The target is an NAD(+) diphosphatase from Gammaproteobacteria, an enzyme that cleaves the pyrophosphate linkage of NAD. The site in question combines hydrophobic strands, proline-containing loops and patches of both charges.

Target sequence: MNVTTRKLPPCIIVAIRRDDAILLAQHTRHRNGVHTVLAGFVEVGETLEQAVAREVMEESGIRVKNPRYVTSQPWPFPQSLMTAFMADYADGEIVVDKKELLTADWYRYDDLPLLPPPGTVARRLIEDTVAMCRAEFE

Starting binder, a 118-residue nanobody: QVQLVETGGGLVQAGGSLRLSCATSGFTSKMSARGWYRQAPGKERELVASILYGGGTEYADSVKGRFTISRDNAKNTISLEMNSLKPDDTAVYYCNIKDLVLPEDINWGQGTQVTVSS

A model of the two together, with the target as the first chain:
């Protein structure tokens, strides 16, 4: 029996909330000022939640807690599976990995920079986080 | 700004080989995919091969076993080794970078012509 292998490398994308703010970053490749959430590929031997914690620490120096699955998005070219999470700030100060990010900072839910286009998973995560902030702080 | 420059196209007889190269100026990002696409006259642009930062690859069925995509992260280039070329492989070949987080953020090269004579 021949087994056809299809590669579907998993990746994570995660919105991180601290009180009334969300962690947003400007990636080095995005020249138009767009700020988005953090993302990265899952490494061998990791759970998705472990990949969330590792990527956030590597890129931003932040520890998170309570990772929660939100949705997933398969991509056809190249084939990958983007798994979307929300998480809460636990501790640490932002230390930006300059190989990936130009900037990273906490933005209040009601004073956000330029965001990803509507319809992206990144935008959905940001909007969901904003909705949680409004429910709690308004 | 990200700029992409393709080289290595040309005229080759069926059964021959070519190697395309794509130099990228700017930056490295692990949440992007790089690839080769081709467009023959009167046809839609189609994926030929793609490669992730970590090395995962994908190929169109029509080129599997004949074409190999590779990347050199230090030189910020990708390559397409094309063997056993057929007249049906005749097209303009484009390299690109596609952002996995912002999927409409796509950068294209200007293209290089590959012509396979029978």
């Amino acid at each position: 029996m021949n087994v056809t292998t299809r590669k579907l490398p998993p990746c994570i994308i995660v919105a991180i909330r601290r009180d009334d703010a969300i962690l947003l970053a400007q990636h080095t490749r995005h020249r138009n000022g767009v700020h988005t959430v953090l993302a990265g590929f899952v490494e061998v031997g990791e759970t998705l939640e472990q990949a969330v914690a590792r990527e956030v620490m590597e890129e931003s120096g932040i520890r998170v807690k309570n990772p929660r699955y939100v949705t997933s998005q398969p991509w056809p070219f190249p084939q990958s599976l983007m798994t979307a999470f929300m998480a809460d700030y636990a501790d640490g100060e932002i230390v930006v990995d300059k190989k990936e990010l130009l900037t990273a900072d906490w933005y209040r839910y009601d004073d956000l920079p330029l965001l990803p286009p509507p319809g992206t998973v990144a935008r959905r995560l940001i909007e969901d986080t904003v909705a949680m902030c409004r429910a709690e702080f308004e | 700004q990200v700029q992409l420059v393709e080289t290595g196209g040309g005229l080759v007889q069926a059964g021959g080989s070519l190697r395309l190269s794509c130099a990228t100026s700017g930056f490295t990002s692990k949440m992007s995919a790089r690839g080769w696409y081709r467009q023959a006259p009167g046809k839609e642009r189609e994926l030929v091969a793609s490669i992730l930062y970590g090395g995962g690859t994908e190929y169109a069925d029509s080129v599997k076993g004949r074409f190999t995509i590779s990347r050199d992260n230090a030189k910020n280039t990708i390559s397409l080794e094309m063997n056993s070329l057929k007249p049906d492989d005749t097209a303009v070949y484009y390299c690109n970078i596609k952002d996995l987080v912002l999927p409409e953020d796509i950068n294209w090269g200007q293209g290089t012509q590959v012509t396979v004579s029978s």

Numbering runs sequentially along each chain and follows no antibody scheme. All structures and binding outcomes here were computed, with no experiments behind them. Each mutant was built from, and compared with, the current lead, initially the starting nanobody.

## S50Y and L100E

The S50Y/L100E mutant was predicted to bind far less avidly than the current lead. In the binder, S50 had grazed target P78 and L100 had rested against target F41; afterwards, no reliable placement emerged. A carboxylate beside an aromatic surface could be costly, as could a bulky tyrosine replacing serine.

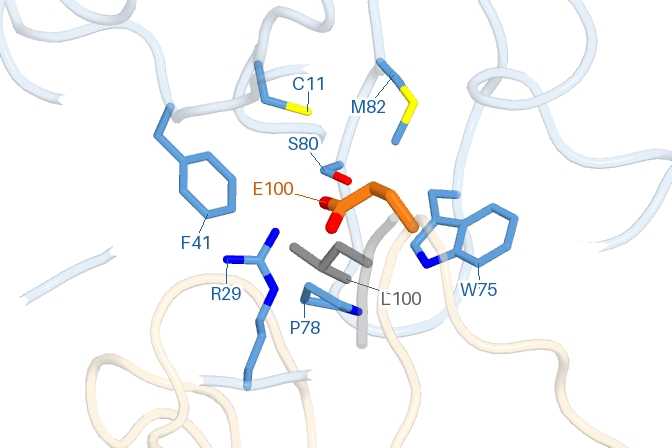
L100E near target F41, W75 and P78, with the old side chain gray, the new one orange and target residues blue. The close-ups each come from a single predicted structure, whose polar contacts are dashed; the text goes by what most predictions agree on, which may be fewer bonds.

## A33M and L100W

With A33M and L100W, modelled binding dropped sharply. Binder A33 had sat against target P78, and L100 against target F41, but the mutant could not be docked with confidence. Both swaps added hydrophobic bulk, which suggests crowding at one or both positions.

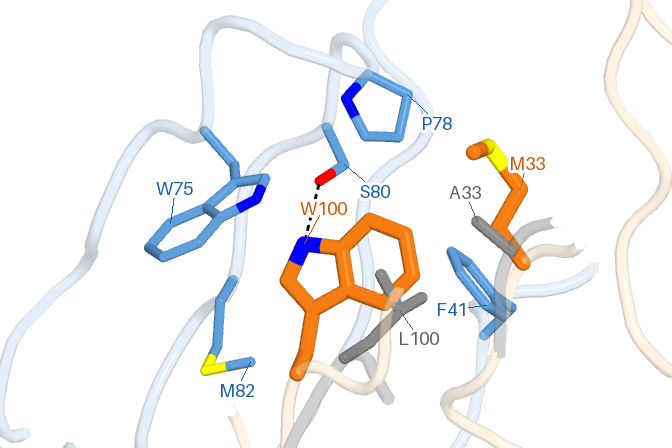
L100W and A33M near target F41, W75 and P78.

## F27V and L52M

F27V and L52M modified the binder, and its predicted affinity held about steady. V27 skimmed target T28 and R29, as phenylalanine had. M52 kept leucine's contacts with target F41 and P78 while losing P9, so a flexible hydrophobic chain seemed an adequate substitute.

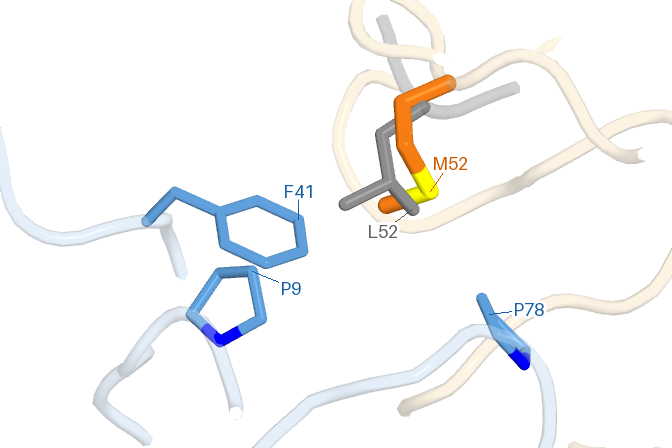
L52M beside target P9, F41 and P78.

## M31G and S50A

Introduced together, M31G and S50A were a major setback for computed binding. M31 in CDR1 had nestled against target C11, A39, G40 and F41, while S50 had only brushed target P78. The mutant's placement was uncertain. Glycine removes the side chain and loosens the backbone, a plausible cause, though S50A may have contributed.

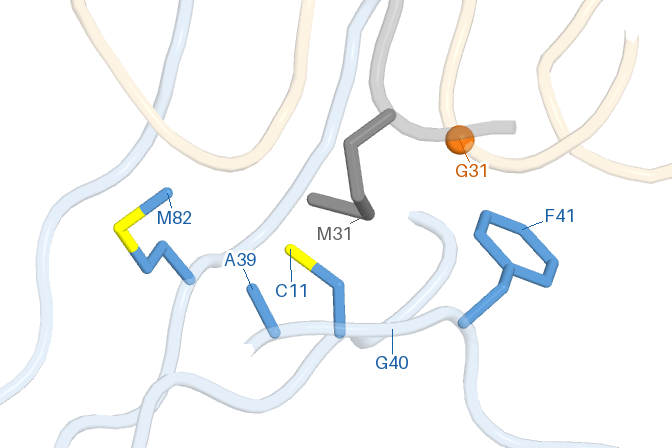
M31G beside target C11, A39, G40 and F41.

## M31I and S32L

Predicted binding after M31I and S32L was about the same. I31 gave up methionine's close packing and only grazed target R29 and F41. Binder position 32, previously just within reach of target R29, now lay against F41, P78 and S80, and the nanobody shifted. The leucine may have made up for the lost methionine contacts.

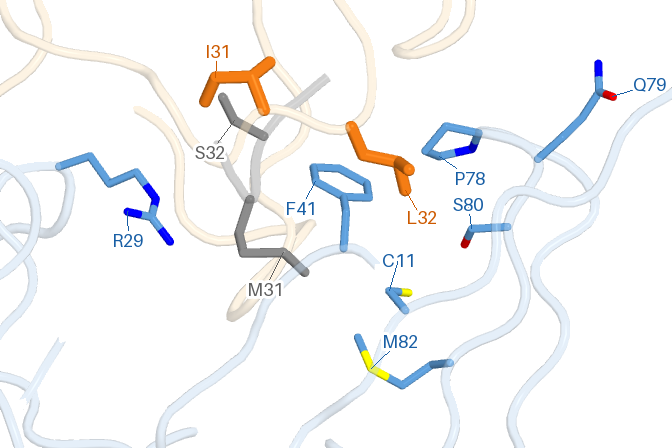
M31I and S32L near target R29, F41, P78 and S80.

## Y59I

The Y59I mutant was expected to bind much as the current lead did. Neither side chain made a lasting target contact, which probably explains the tolerance. Binder K30 lost its salt bridges to target E55 and E59, along with an unfavorable approach to R54, at no evident net cost.

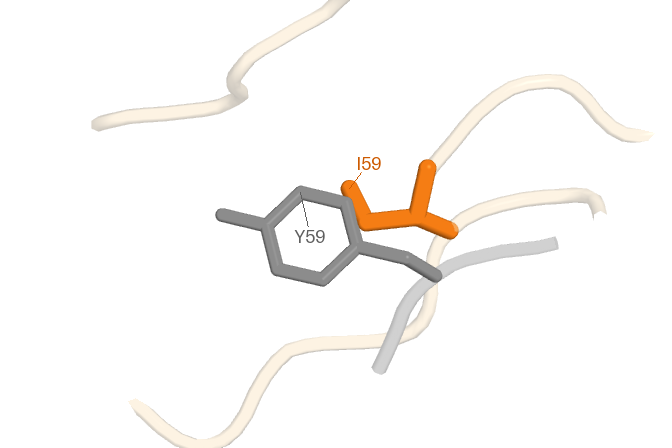
Y59I, with no target residue close enough to draw.

## K30R and A33Q

K30R and A33Q came next, and binding fell steeply in the model. Binder K30 had paired with target E55, E58 and E59, and A33 had leaned on target P78. No convincing complex remained. Arginine kept the charge but changed its geometry, while glutamine brought polar bulk beside the proline; either could have spoiled the fit.

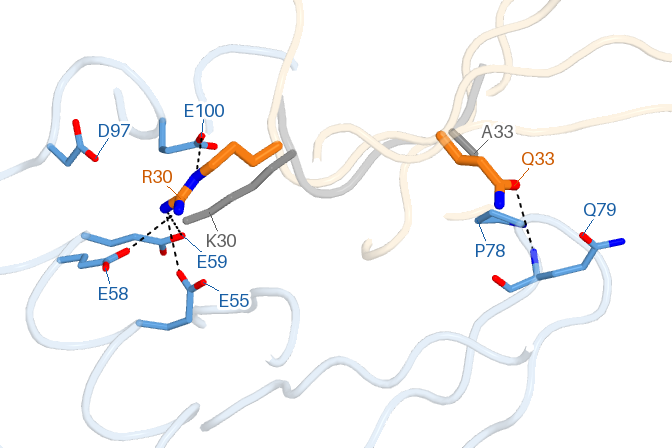
K30R and A33Q near target E55, E58, E59 and P78.

## S32Q and P103G

The binder received S32Q and P103G, and its predicted affinity fell. Q32 pressed more closely against target R29 than serine had, but G103 kept only a trace of proline's contact with target W75. Binder K30 also lost its bridge to target E59. Uncovering the tryptophan and loosening CDR3 may have outweighed the gain.

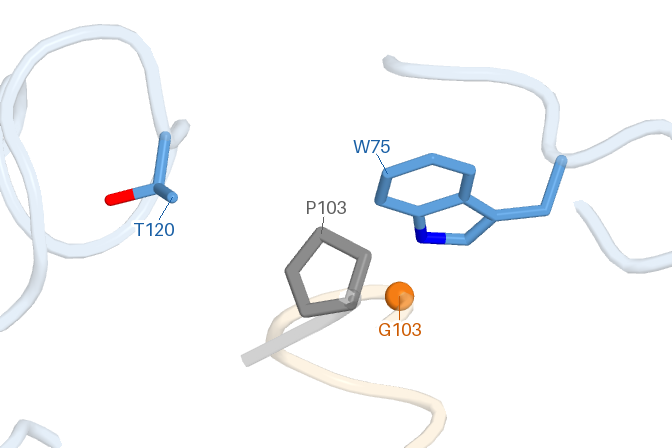
P103G beside target W75 and T120.

## F27Q and N107W

In this binder, F27Q and N107W were roughly neutral for modelled binding. Q27 stayed faintly in touch with target R29 but left T28, and W107 added a glancing contact with target R31 to asparagine's with R29. Both positions appeared too peripheral for their chemistry to matter much.

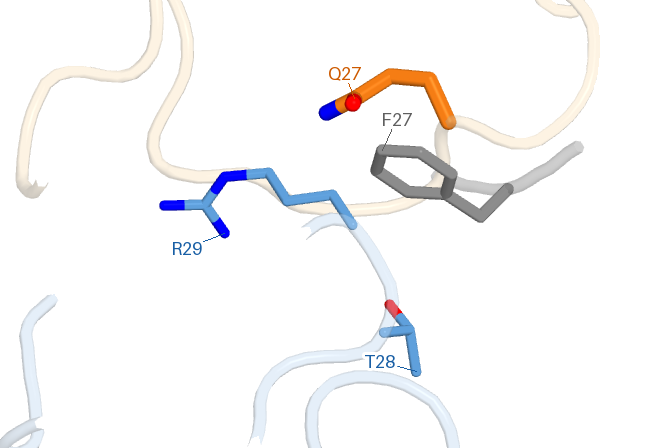
F27Q beside target T28 and R29.

## L52F

Computed binding after L52F was weaker. The binder's leucine had fitted among target P9, F41 and P78, whereas the phenylalanine mutant had no dependable placement. Since methionine had been tolerated here, the broad, rigid ring was probably the wrong shape.

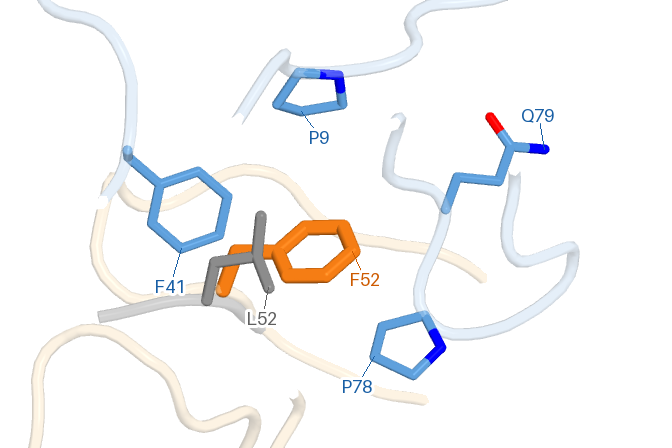
L52F near target P9, F41, P78 and Q79.

## A33E

The A33E mutant was predicted to bind less avidly than the current lead. Alanine's methyl group had met target P78, and with glutamate the binding geometry became uncertain. A proline ring offers a charge no partner, but size may also matter, since every mutant that enlarged position 33 had fared worse.

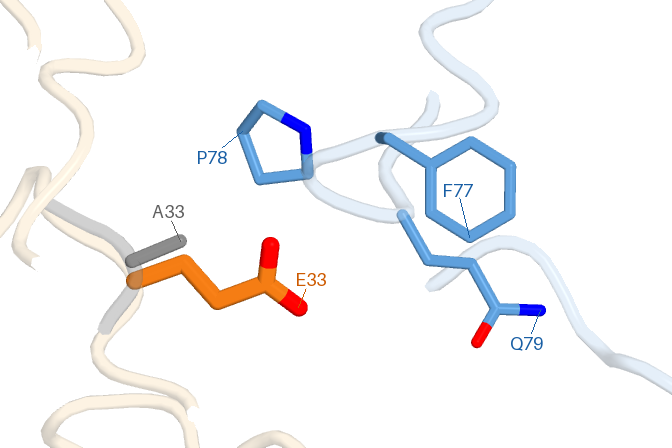
A33E beside target F77, P78 and Q79.

## S32I and E104D

With S32I and E104D, binding dropped in the model. Binder S32 had only skimmed target R29, and E104 had no steady partner. The mutant could not be placed reliably, and those sparse contacts do not explain why.

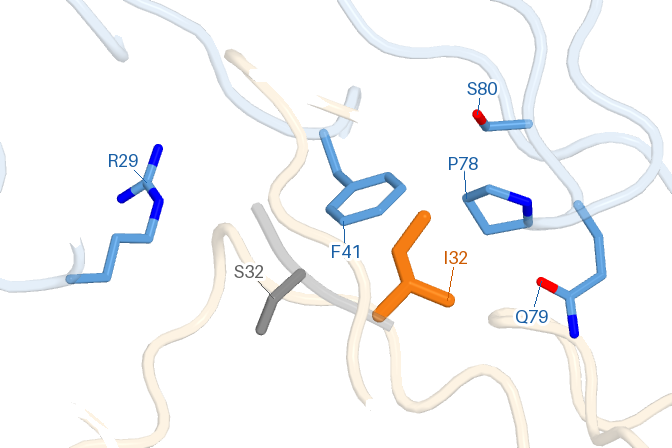
S32I near target R29, F41 and P78.

## S50T and P103M

S50T and P103M altered the binder, and its predicted affinity rose. T50 lightly touched target F77 as well as P78, and M103 took over proline's contact with target W75. Elsewhere, binder I106 settled against target R29, while K30 lost its bridges to target E55 and E58 and its proximity to R54. Methionine may mould better to the tryptophan, or threonine's extra methyl may help. Both swaps were carried into the new lead.

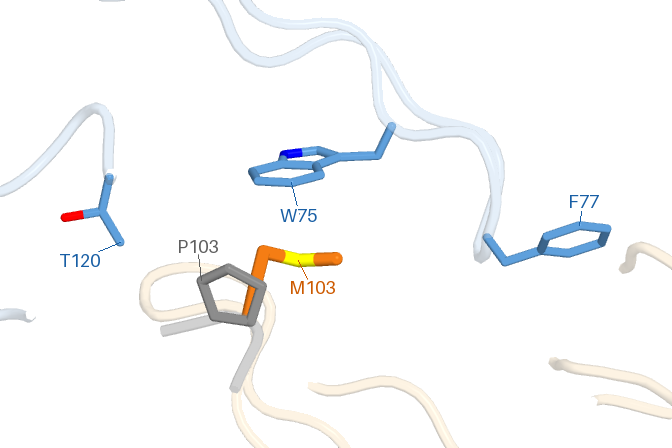
P103M beside target W75, F77 and T120.

## L100F and V101A

Added to that lead, L100F and V101A were a large setback for predicted binding. Binder L100 had rested on target F41 and P78, and V101 had lightly touched a patch including target I13, T36, A39 and M82. No trustworthy arrangement survived. The ring may have crowded its neighbors, or alanine may have left a gap.

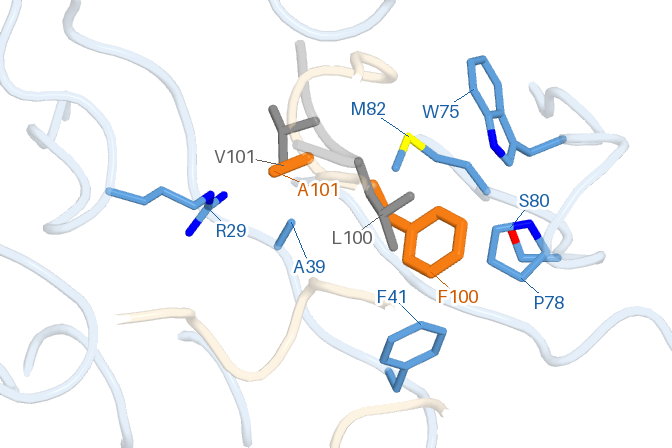
L100F and V101A near target A39, F41, P78 and M82.

## Y59M and V101Q

Modelled binding after Y59M and V101Q was much weaker. Binder Y59 had only grazed target F77, while V101 had faced the largely nonpolar patch around target I13 and M82. The mutant's position was unresolved. As position 59 had already tolerated a swap, the polar glutamine at 101 was the likelier, though unproven, cause.

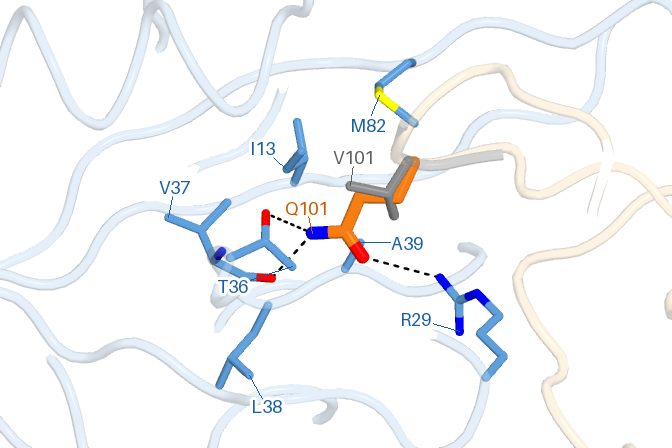
V101Q near target I13, T36, A39 and M82.

## G56H and Y59Q

The G56H/Y59Q mutant was expected to bind more avidly than the current lead. Where glycine had made no stable contact, H56 reached target K7, P9 and Q79, with a backbone hydrogen bond to Q79. Binder Q59 merely brushed target F77, as tyrosine had. The wider CDR2 footprint points toward histidine, although it was not tested alone. Both swaps were kept.

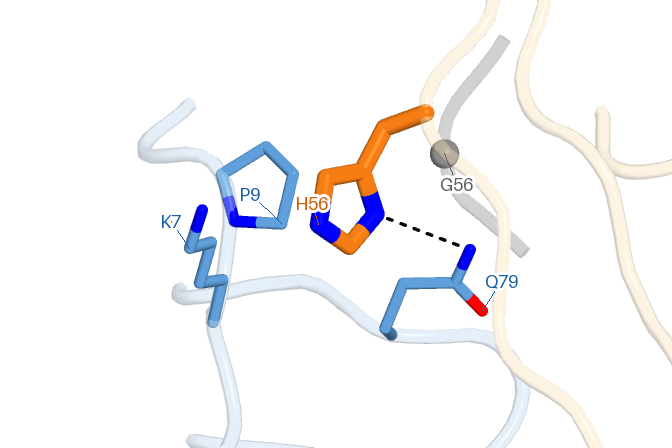
G56H beside target K7, P9 and Q79.

## E58N

E58N was tried, and binding rose in the model. Asparagine preserved glutamate's contacts with target F77 and Q79 and added a hydrogen bond to the backbone of P76. An amide can donate such a bond where a carboxylate cannot, which may explain the gain. Binder F27, S29 and T50 also picked up contacts with target K99, E100 and P78, respectively. This mutant became the lead.

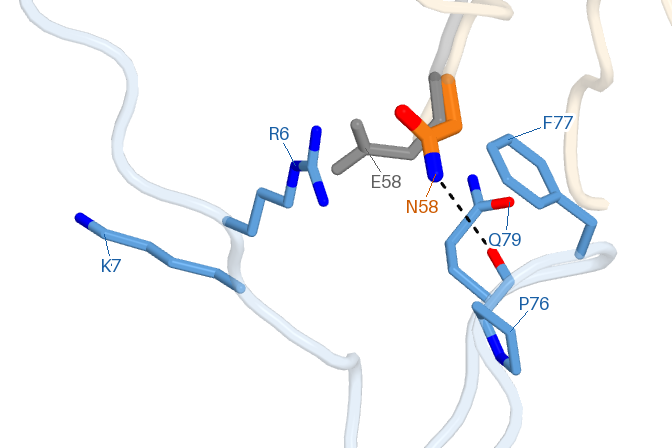
E58N beside target P76, F77 and Q79.

## L52F and I106D

The binder took on L52F and I106D, and its predicted affinity fell sharply. F52 kept target P9 and Q79 but exchanged F41 for P78, while D106 replaced packing against target R29 with a salt bridge. Hydrogen bonds from binder S29 to target E100 and from binder T50 to target Q79 disappeared. L52F had already hurt alone, so it probably contributed; the effect of I106D could not be separated.

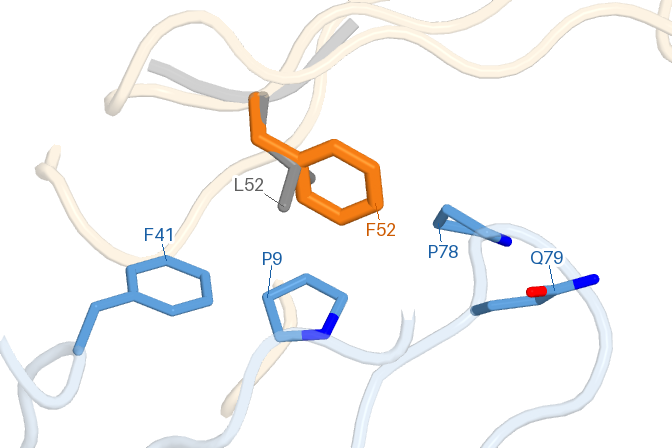
L52F among target P9, F41, P78 and Q79.

## What this target wants

The best design overall carried S50T, G56H, E58N, Y59Q and P103M. It was predicted to bind far better than the starting nanobody, with a confidently modelled interface.

Final sequence: QVQLVETGGGLVQAGGSLRLSCATSGFTSKMSARGWYRQAPGKERELVATILYGGHTNQADSVKGRFTISRDNAKNTISLEMNSLKPDDTAVYYCNIKDLVLMEDINWGQGTQVTVSS

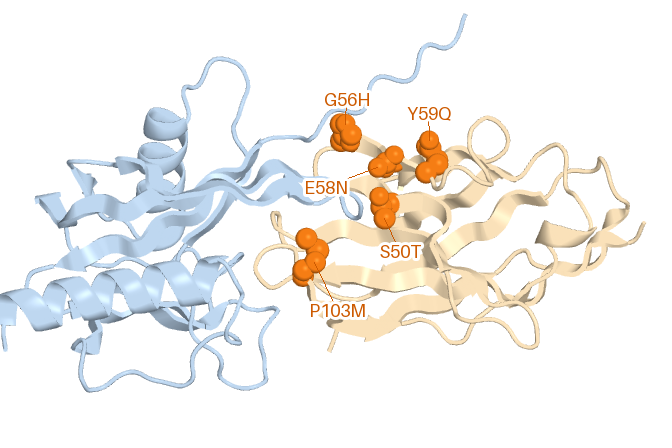
The final complex, with the target pale blue, the binder pale orange and side chains that differ from the start as orange spheres.

The predictions favor hydrophobic side chains of moderate size around target F41 and P78: leucine at binder positions 52 and 100, a small alanine at 33, and methionine at 31, whose packing a neighbor may be able to replace. In CDR3, they favor keeping valine at 101 and covering target W75 from position 103, where methionine succeeded alongside T50.

Around that core, they favor hydrogen bonding from binder T50, H56 and N58 to the target loop spanning P76 to Q79. Binder D99 paired with target R29 but was never varied. Binder K30 faced the target's acidic helix, although individual salt bridges there came and went without tracking the outcome.

The swaps to avoid, bearing in mind that most were tested in pairs, are aromatic rings at 52 or 100, a negative charge at 100, larger residues at 33, glycine at 31 or 103, and a smaller or polar residue at 101. Binder positions 27, 59 and 107 appeared more forgiving.